# Nanobody variants against a betaproteobacterial ATPase with chaperone activity

Target, an ATPase with chaperone activity from Betaproteobacteria: MSDEYQIEIPQSFMVLYVDPGRHKPNAPREVVASRYELCEDMADMLTEHARDMSFRLDMTEMDVLVRCLQGLKADAEAVTEKEAEWVIRRLAELLDWALPDFAVVE

Starting nanobody, numbered sequentially along the chain: QVQLVESGGGLVQAGGSLRLSCAASGFTAALFVFAWFRRAPGKEREFVAAIHTVFGETFYTDSVKGRFTISRDHAKNTVSLQMNSLRPEDTAVYYCAAGRKVSTRDSGYDYWGQGTRVTVSA

Here is the predicted structure of the unmutated complex.
Amino acid sequence: MSDEYQIEIPQSFMVLYVDPGRHKPNAPREVVASRYELCEDMADMLTEHARDMSFRLDMTEMDVLVRCLQGLKADAEAVTEKEAEWVIRRLAELLDWALPDFAVVE
Amino acid sequence: QVQLVESGGGLVQAGGSLRLSCAASGFTAALFVFAWFRRAPGKEREFVAAIHTVFGETFYTDSVKGRFTISRDHAKNTVSLQMNSLRPEDTAVYYCAAGRKVSTRDSGYDYWGQGTRVTVSA
């Protein structure tokens, strides 16, 4: 029997919910897990369109990732800024693209 | 529960303009696509325009390209359809729809508004 409470959360995501200088998450595991599943689903859902844009619009992979990050940040009710950055790193991983340089993001 | 509410329909003379709005409320995370469809009297509901809200890419059926513009207001979680150079054949009930991926088929969308009527007189 699969137990959804035992979903493995990557360390890269867990650290978003750990305050500086602490080792415990600042939210219940169920909350962190649901945020992780949402962000993972977002990254997965964006892969198809990101590939299509890169191909059809002759955009660099970085340009596609930057546009996507800007779009996620503009919808602050859906995800936090840290979550948006995590989603874009995960998207790049899924696409096998170089990780974005967040210093160039507006 | 996601709700979509259209507004801005009305009566306009050919050559005129109207701006439709669609306000989304409820949980909208991962609803990356908003679209407009229309149903003319006696016809099937047809795709008009869509926008991918994260990437900002827009899509239009051929008959409205250059005349209609779909756009999103991130702050108010609304999607608009600016309709210029209106023609009598644009007369229809216009529906807002939301979903996860771009589609020209109404079956590709999970949520629908009630519709707003647009009448274009000769």

All structures and binding outcomes described here were predicted computationally, not measured.

## Round 1: Gly56Glu + Gly108Asp

Gly56Glu + Gly108Asp was predicted to strengthen binding over the starting design. Neither glycine had touched the target consistently. Glu56 in CDR2 now grazed target Arg67, while Asp108 in CDR3 found no lasting partner. Elsewhere, binder Glu57 gained packing against target Met53, and binder Lys101 lost its salt bridge to target Glu48. The gain could not be assigned to either replacement alone. Both were carried forward in the reference, the best design so far.

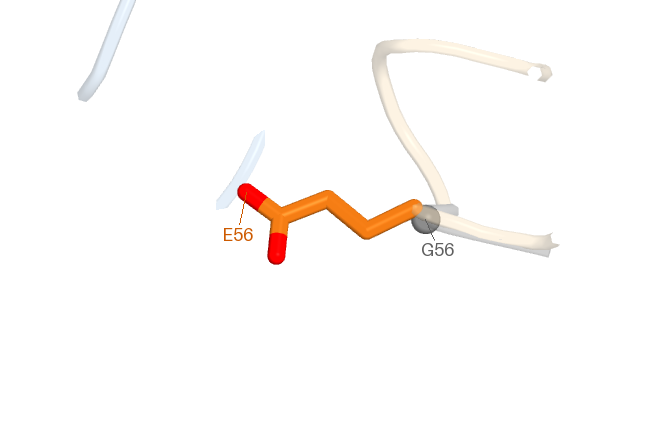
Gly56Glu, with the old side chain in gray and the new one in orange; target residues, blue in close-ups, were too distant to be drawn here. Only one of the repeated predictions is pictured each time, with dashes for its possible hydrogen bonds; the text goes by what most predictions agree on, which may be fewer bonds.

## Round 2: Val54Tyr + Arg100Thr

Predicted binding weakened sharply with Val54Tyr + Arg100Thr. In the reference, CDR2 Val54 sat against target Leu46, Cys68 and Leu72, while CDR3 Arg100 formed a salt bridge with target Asp41 and lay along Met45. The variant could not be placed reliably on the target. Crowding of a hydrophobic site by tyrosine and loss of the charge pair were both plausible causes, and neither replacement was kept.

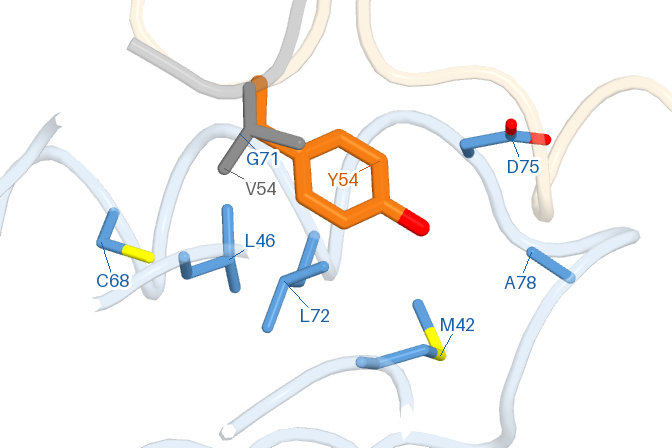
Val54Tyr, overlaid on the reference pose, among target residues including Leu46, Cys68 and Leu72.

## Round 3: His52Gln

His52Gln was predicted to weaken binding greatly. His52 in CDR2 had rested against target His49, and with glutamine no dependable complex emerged. Glutamine can mimic some hydrogen bonds of histidine but lacks its aromatic ring, which suggested that ring packing mattered here. The reference stood.

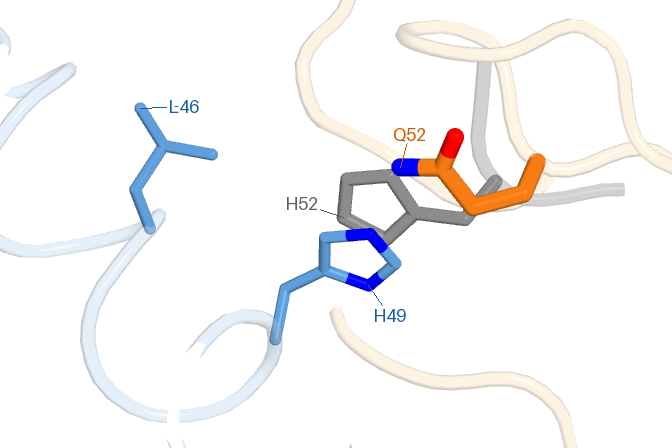
His52Gln beside target Leu46 and His49.

## Round 4: Ala29Phe

With Ala29Phe, modelled binding became much weaker. The methyl group of Ala29 in CDR1 had been tucked against target Leu38 and Ala78, whereas the variant's position on the target was uncertain. Those neighbours are hydrophobic, so the size of the phenyl ring seemed a likelier problem than its chemistry. Alanine was retained.

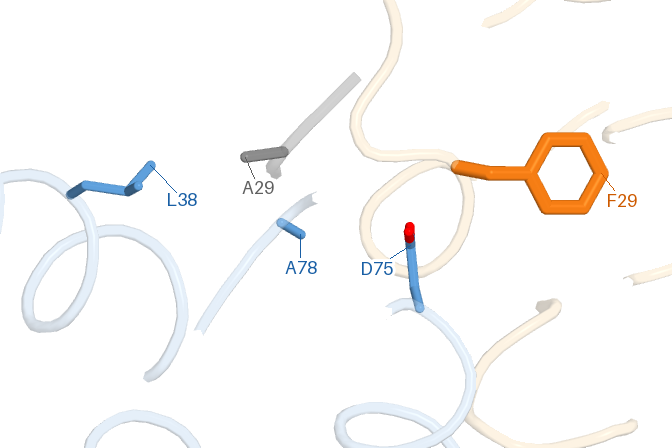
Ala29Phe, overlaid on the reference pose, near target Leu38, Asp75 and Ala78.

## Round 5: Phe34Tyr

Phe34Tyr was predicted to strengthen binding and became part of the reference. Neither the old nor the new side chain at this CDR1 position made a persistent contact with the target, so the contacts did not explain the gain. The added hydroxyl may have acted within the nanobody, perhaps by supporting its loops, but that remained conjecture.

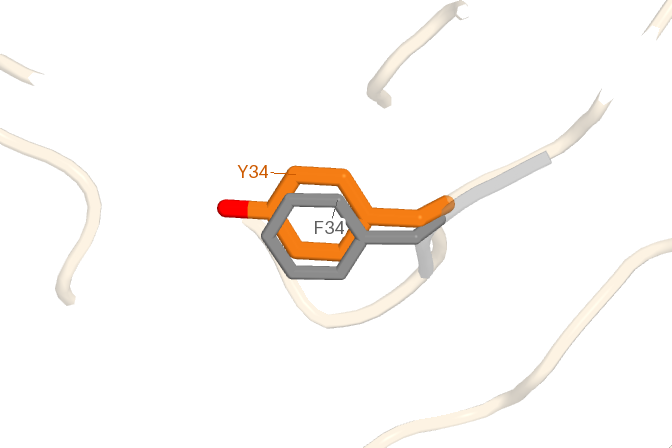
Phe34Tyr, with no target residue near enough to be drawn.

## Round 6: Val54Ala + Phe55Tyr

The pair Val54Ala + Phe55Tyr severely weakened predicted binding and was dropped. Next to Val54 in CDR2, Phe55 had nestled among target Leu46, His49, Ala50, Met53, Val64 and Cys68, with a backbone hydrogen bond to Arg67. No trustworthy arrangement was found for the variant. Alanine may have left the valine's site underfilled, or tyrosine may have pushed a hydroxyl into a largely nonpolar pocket; the effects could not be separated.

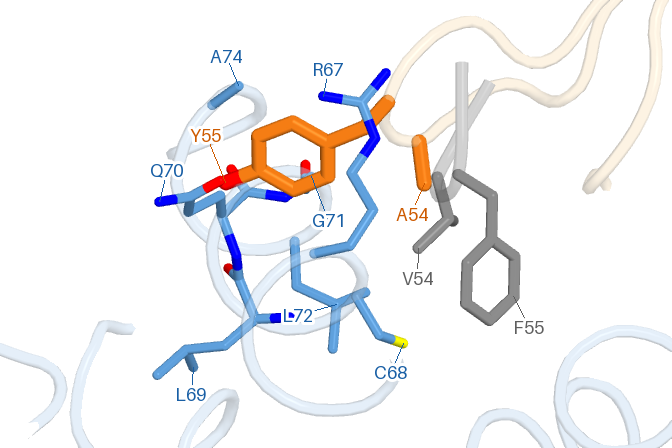
Val54Ala + Phe55Tyr, overlaid on the reference pose, by target residues including Arg67, Cys68 and Leu72.

## Round 7: Phe55Leu

Binding was predicted to weaken greatly with Phe55Leu, so phenylalanine stayed. Its ring had bridged the target helix bearing Leu46 and Met53 and the one bearing Val64 and Cys68. The leucine variant had no well-defined binding mode. Hydrophobicity alone was apparently insufficient, perhaps because a smaller, branched side chain could not cover the same surface as a flat ring.

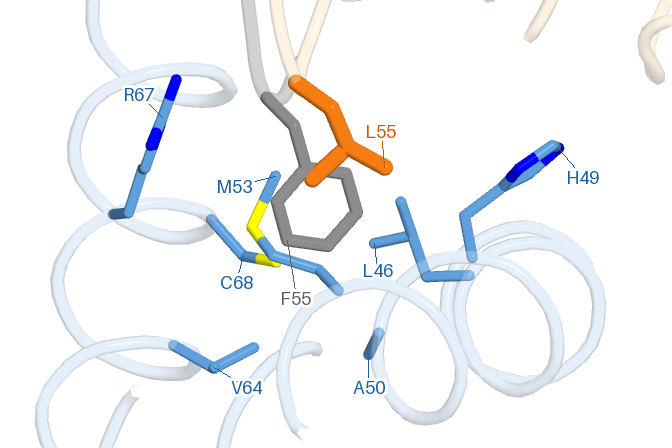
Phe55Leu among target Leu46, His49, Ala50, Met53, Val64, Arg67 and Cys68.

## Round 8: Phe32Arg

Phe32Arg gave far weaker computed binding than the reference and was set aside. Phe32 in CDR1 had covered target Met42, Met45 and Leu46, a hydrophobic patch on a helix face. Contacts for arginine could not be assigned with confidence. Burying a charge against these side chains would be costly, which offered a likely explanation.

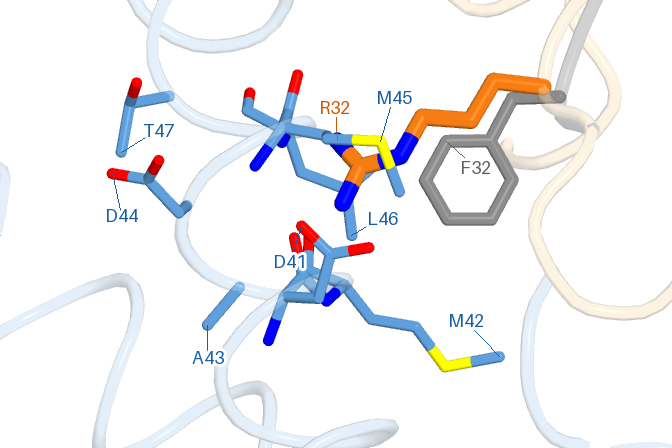
Phe32Arg, overlaid on the reference pose, along the target stretch from Asp41 to Thr47.

## Round 9: Phe27Met + Phe32Tyr

Together, Phe27Met + Phe32Tyr were predicted to weaken binding by a wide margin. In CDR1, Met27 lost the light touch that Phe27 had made on target Leu38, and Tyr32 kept target Met42 but gave up Met45 and Leu46. Binder Ala29 also left target Leu38, while binder Glu57 shifted its packing from target Met53 to His49. A hydroxyl poorly suited to the hydrophobic patch could account for this, although Met27 may have contributed. The reference was unchanged.

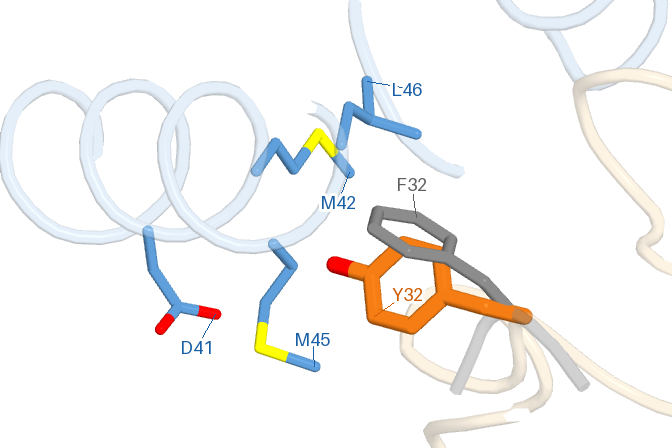
Phe32Tyr facing target Asp41, Met42, Met45 and Leu46.

## Round 10: Glu57Tyr

Glu57Tyr weakened modelled binding drastically and was not kept. Glu57 in CDR2 had made a hydrogen bond to target His49, a salt bridge to Arg56 and a packing contact with Met53. The variant yielded no reliable complex. A bulky, neutral tyrosine cannot form that salt bridge and may also have fitted the space poorly.

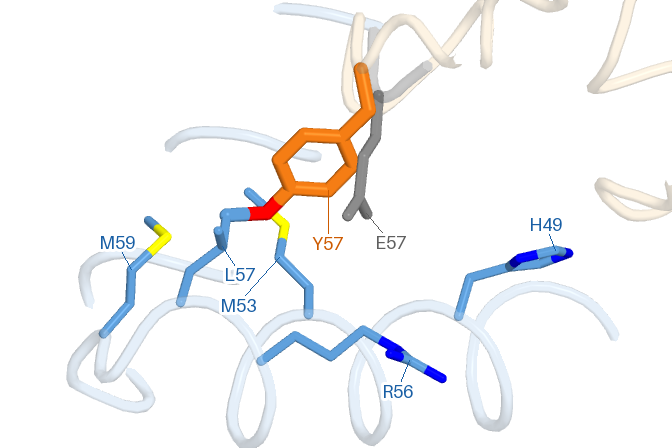
Glu57Tyr near target His49, Met53, Arg56, Leu57 and Met59.

## Round 11: Phe27Asn + Ala29Tyr

For Phe27Asn + Ala29Tyr, the prediction was much weaker binding. Binder Phe27 had only brushed target Leu38, while Ala29 had fitted against target Leu38 and Ala78. Where the variant would sit was unclear. The result echoed Ala29Phe and was consistent with too little room for a ring at position 29, though an effect of Asn27 on the loop could not be excluded. Both replacements were discarded.

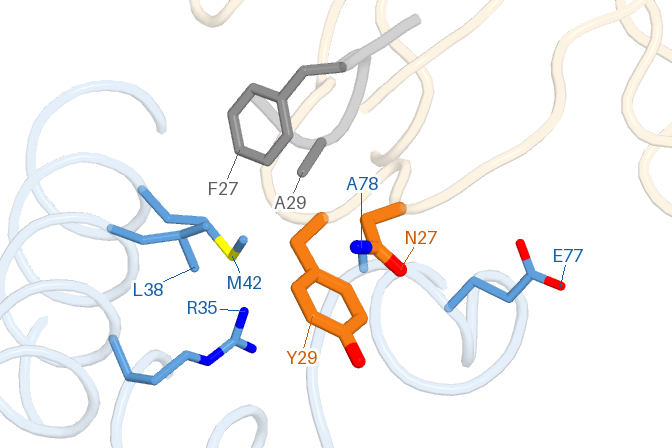
Phe27Asn + Ala29Tyr with target Arg35, Leu38, Met42, Glu77 and Ala78.

## Round 12: Phe55Trp + Phe59Leu

Phe55Trp + Phe59Leu was predicted to weaken binding severely, leaving the reference in place. Binder Phe55 had filled the pocket between the target helices, and Phe59, further along CDR2, had leaned on target His49 and Arg56. The new side chains could not be positioned with any certainty. Tryptophan may have been too large for the pocket, and leucine may have offered too little flat surface, but neither effect was isolated.

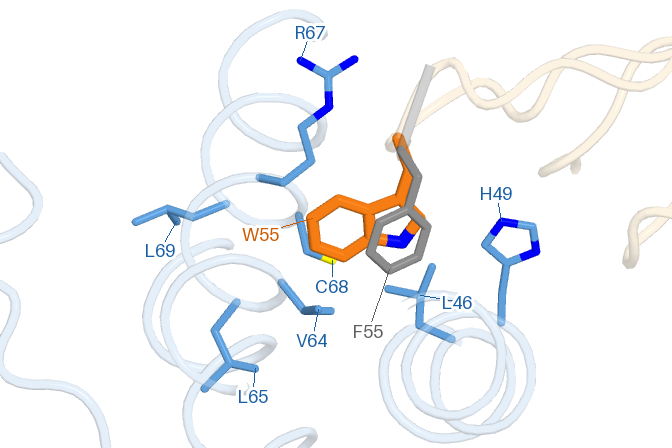
Phe55Trp, overlaid on the reference pose, among target residues including Leu46, His49, Val64 and Cys68.

## Round 13: Phe55Val

Phe55Val brought a large weakening of predicted binding and was not adopted. No credible complex replaced the one in which the binder's ring had reached from target Leu46 and Ala50 across to Val64 and Cys68. Valine is shorter still than leucine, and the two results together suggested that this pocket needed the reach and shape of a phenyl ring.

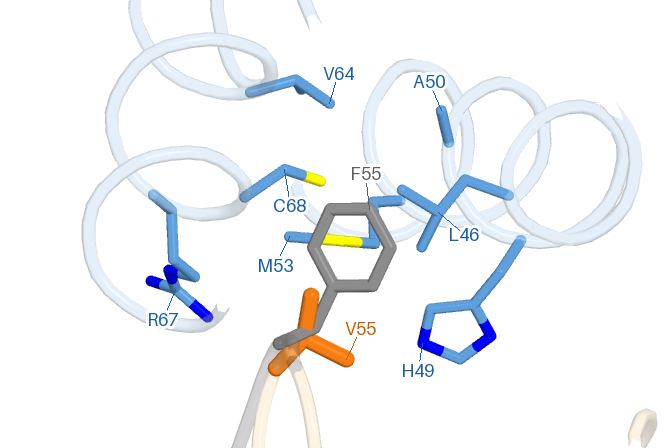
Phe55Val surrounded by target Leu46, His49, Ala50, Met53, Val64, Arg67 and Cys68.

## Round 14: Phe59Gln

Binding was predicted to weaken with Phe59Gln. The binder's ring had lain against target His49 and Arg56, but glutamine made no lasting contact, and binder Glu57 also lost its packing on target Met53. An aromatic face suits the flat groups of histidine and arginine, and it may have helped to position Glu57. The penalty was milder than those at position 55, but Phe59 was retained.

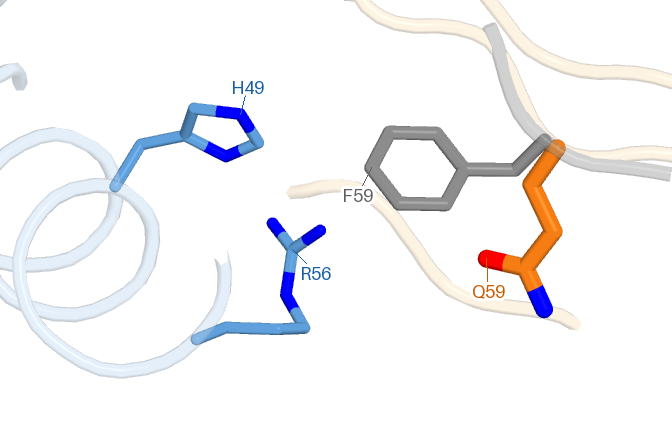
Phe59Gln next to target His49 and Arg56.

## Round 15: Glu57Asp

Glu57Asp was predicted to weaken binding sharply. Binder Asp57 nevertheless kept the hydrogen bond to target His49, the salt bridge to Arg56 and the contact with Met53, and it added packing on His49. The losses lay elsewhere: binder Phe55 lost its contact with target Leu46 and its backbone hydrogen bond to Arg67, and binder Ala29 separated from target Leu38. Reaching the same partners with a shorter side chain may have pulled the nanobody out of alignment. Glutamate stayed.

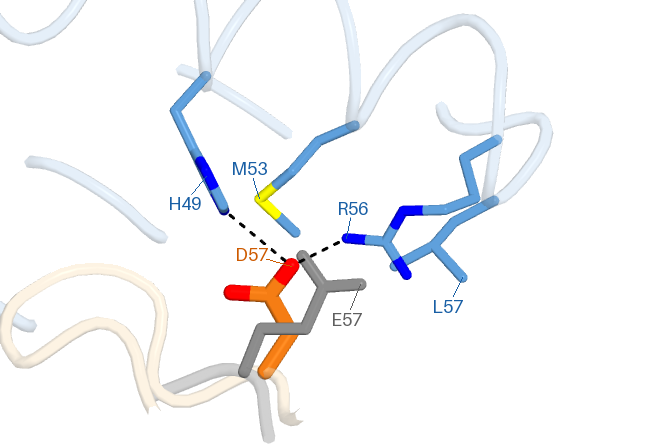
Glu57Asp with target His49, Met53, Arg56 and Leu57.

## Round 16: His52Gln

His52Gln, now made in the reference containing Tyr34, again weakened computed binding greatly. As in round 3, the packing of binder His52 against target His49 gave way to an unresolved binding mode. The apparent need for the ring therefore held with either residue at position 34, and histidine was kept.

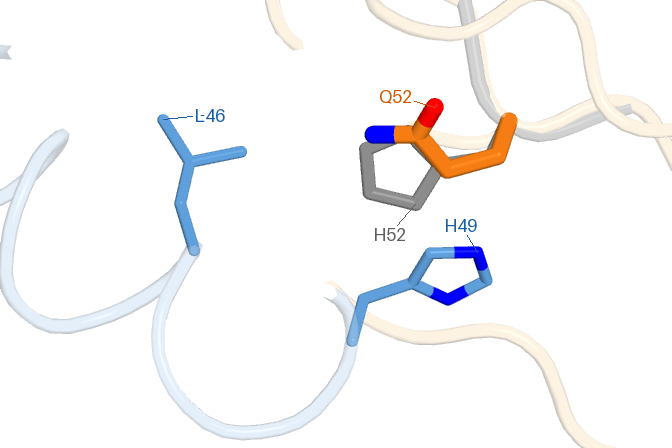
His52Gln, overlaid on the reference pose, beside target Leu46 and His49.

## Round 17: Glu57Lys

Modelled binding was far weaker with Glu57Lys, and the reference stood. The replacement put a positive charge where glutamate had paired with target Arg56 and hydrogen-bonded to His49. Repulsion was plausible, although no reliable structure was available to show it. Taken with the tyrosine and aspartate results, this suggested that the position needed both a negative charge and the length of glutamate.

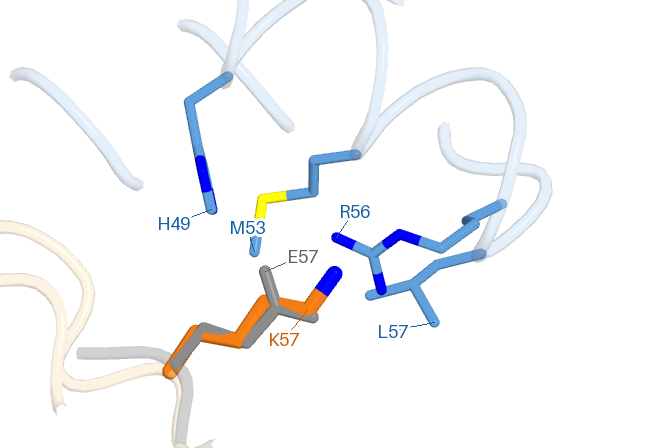
Glu57Lys, overlaid on the reference pose, near target His49, Met53, Arg56 and Leu57.

## Round 18: Phe32Trp

Phe32Trp was predicted to weaken binding greatly and was not carried forward. Binder Phe32 had lain across target Met42, Met45 and Leu46, whereas the variant found no convincing placement. Tryptophan is aromatic but larger, and it carries a polar NH group. Alongside the arginine and tyrosine variants, it pointed to a patch with little tolerance for extra bulk or polarity.

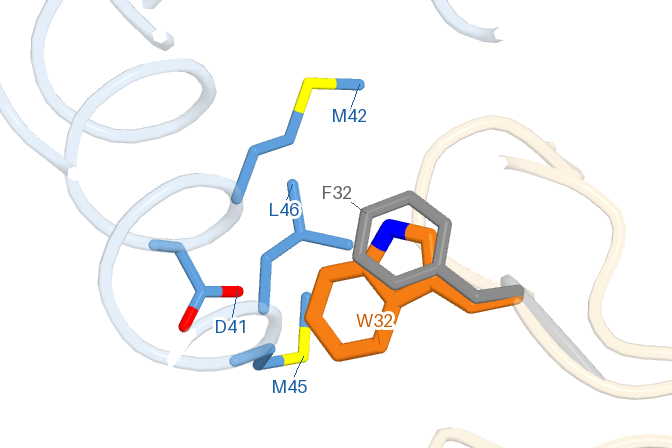
Phe32Trp, overlaid on the reference pose, facing target Asp41, Met42, Met45 and Leu46.

## Round 19: Ala30Leu

Ala30Leu was predicted to strengthen binding, and this variant became the reference. Ala30 in CDR1 had only skimmed target Leu38, Asp41 and Met45; leucine packed against them and also reached Met42. In exchange, binder Ala29 lost its contacts with target Leu38 and Ala78, and binder Arg100 lost its salt bridge to target Asp41. Fuller hydrophobic coverage of the helix appeared to outweigh those losses.

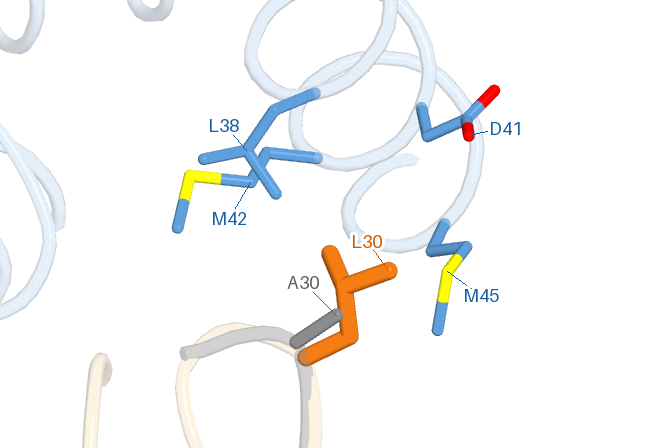
Ala30Leu against target Leu38, Asp41, Met42 and Met45.

## The resulting design and the target's preferences

The best design overall carried Ala30Leu + Phe34Tyr + Gly56Glu + Gly108Asp. It was predicted to bind far more strongly than the starting nanobody, with a confidently modelled interface.

Final sequence: QVQLVESGGGLVQAGGSLRLSCAASGFTALLFVYAWFRRAPGKEREFVAAIHTVFEETFYTDSVKGRFTISRDHAKNTVSLQMNSLRPEDTAVYYCAAGRKVSTRDSDYDYWGQGTRVTVSA

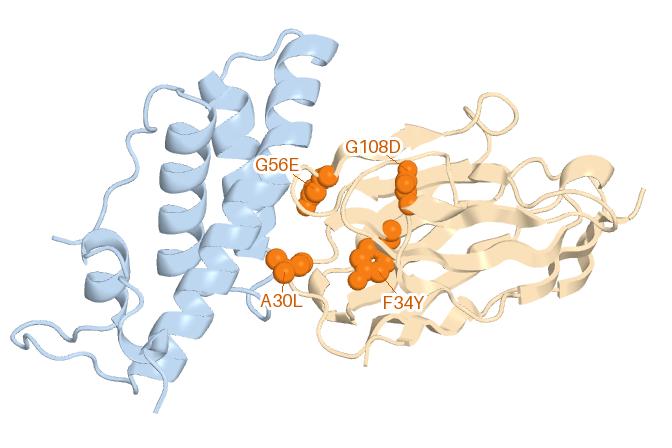
The whole final complex, with the target in pale blue, the binder in pale orange and the side chains that differ from the start as orange spheres.

The predictions favored closely fitted hydrophobic side chains against the target's helices. In CDR1, Leu30 and Phe32 covered the surface formed by target Leu38, Met42, Met45 and Leu46. In CDR2, Val54 met target Leu46, Cys68 and Leu72, and Phe55 filled the adjoining pocket. Around target His49 and Arg56, the preference was for rings at binder positions 52 and 59 and glutamate at 57.

Binder Glu56 added a backbone hydrogen bond to target Arg67, although its benefit was never separated from that of Asp108, and Tyr34 was favored without a steady contact. Binder Arg100 rested on target Met45. In the framework, Arg72 formed a salt bridge with target Asp75 and His74 touched target Ala74, but neither was varied.

The predictions argued against aromatic bulk at binder position 29, larger or more polar residues at 32, smaller aliphatic residues at 55, glutamine at 52 or 59, and a change of charge or length at 57. Resizing Val54 and enlarging Phe55 also fared poorly, though only in paired replacements. Extra hydrophobic bulk was favored at position 30, where alanine had only just reached the target.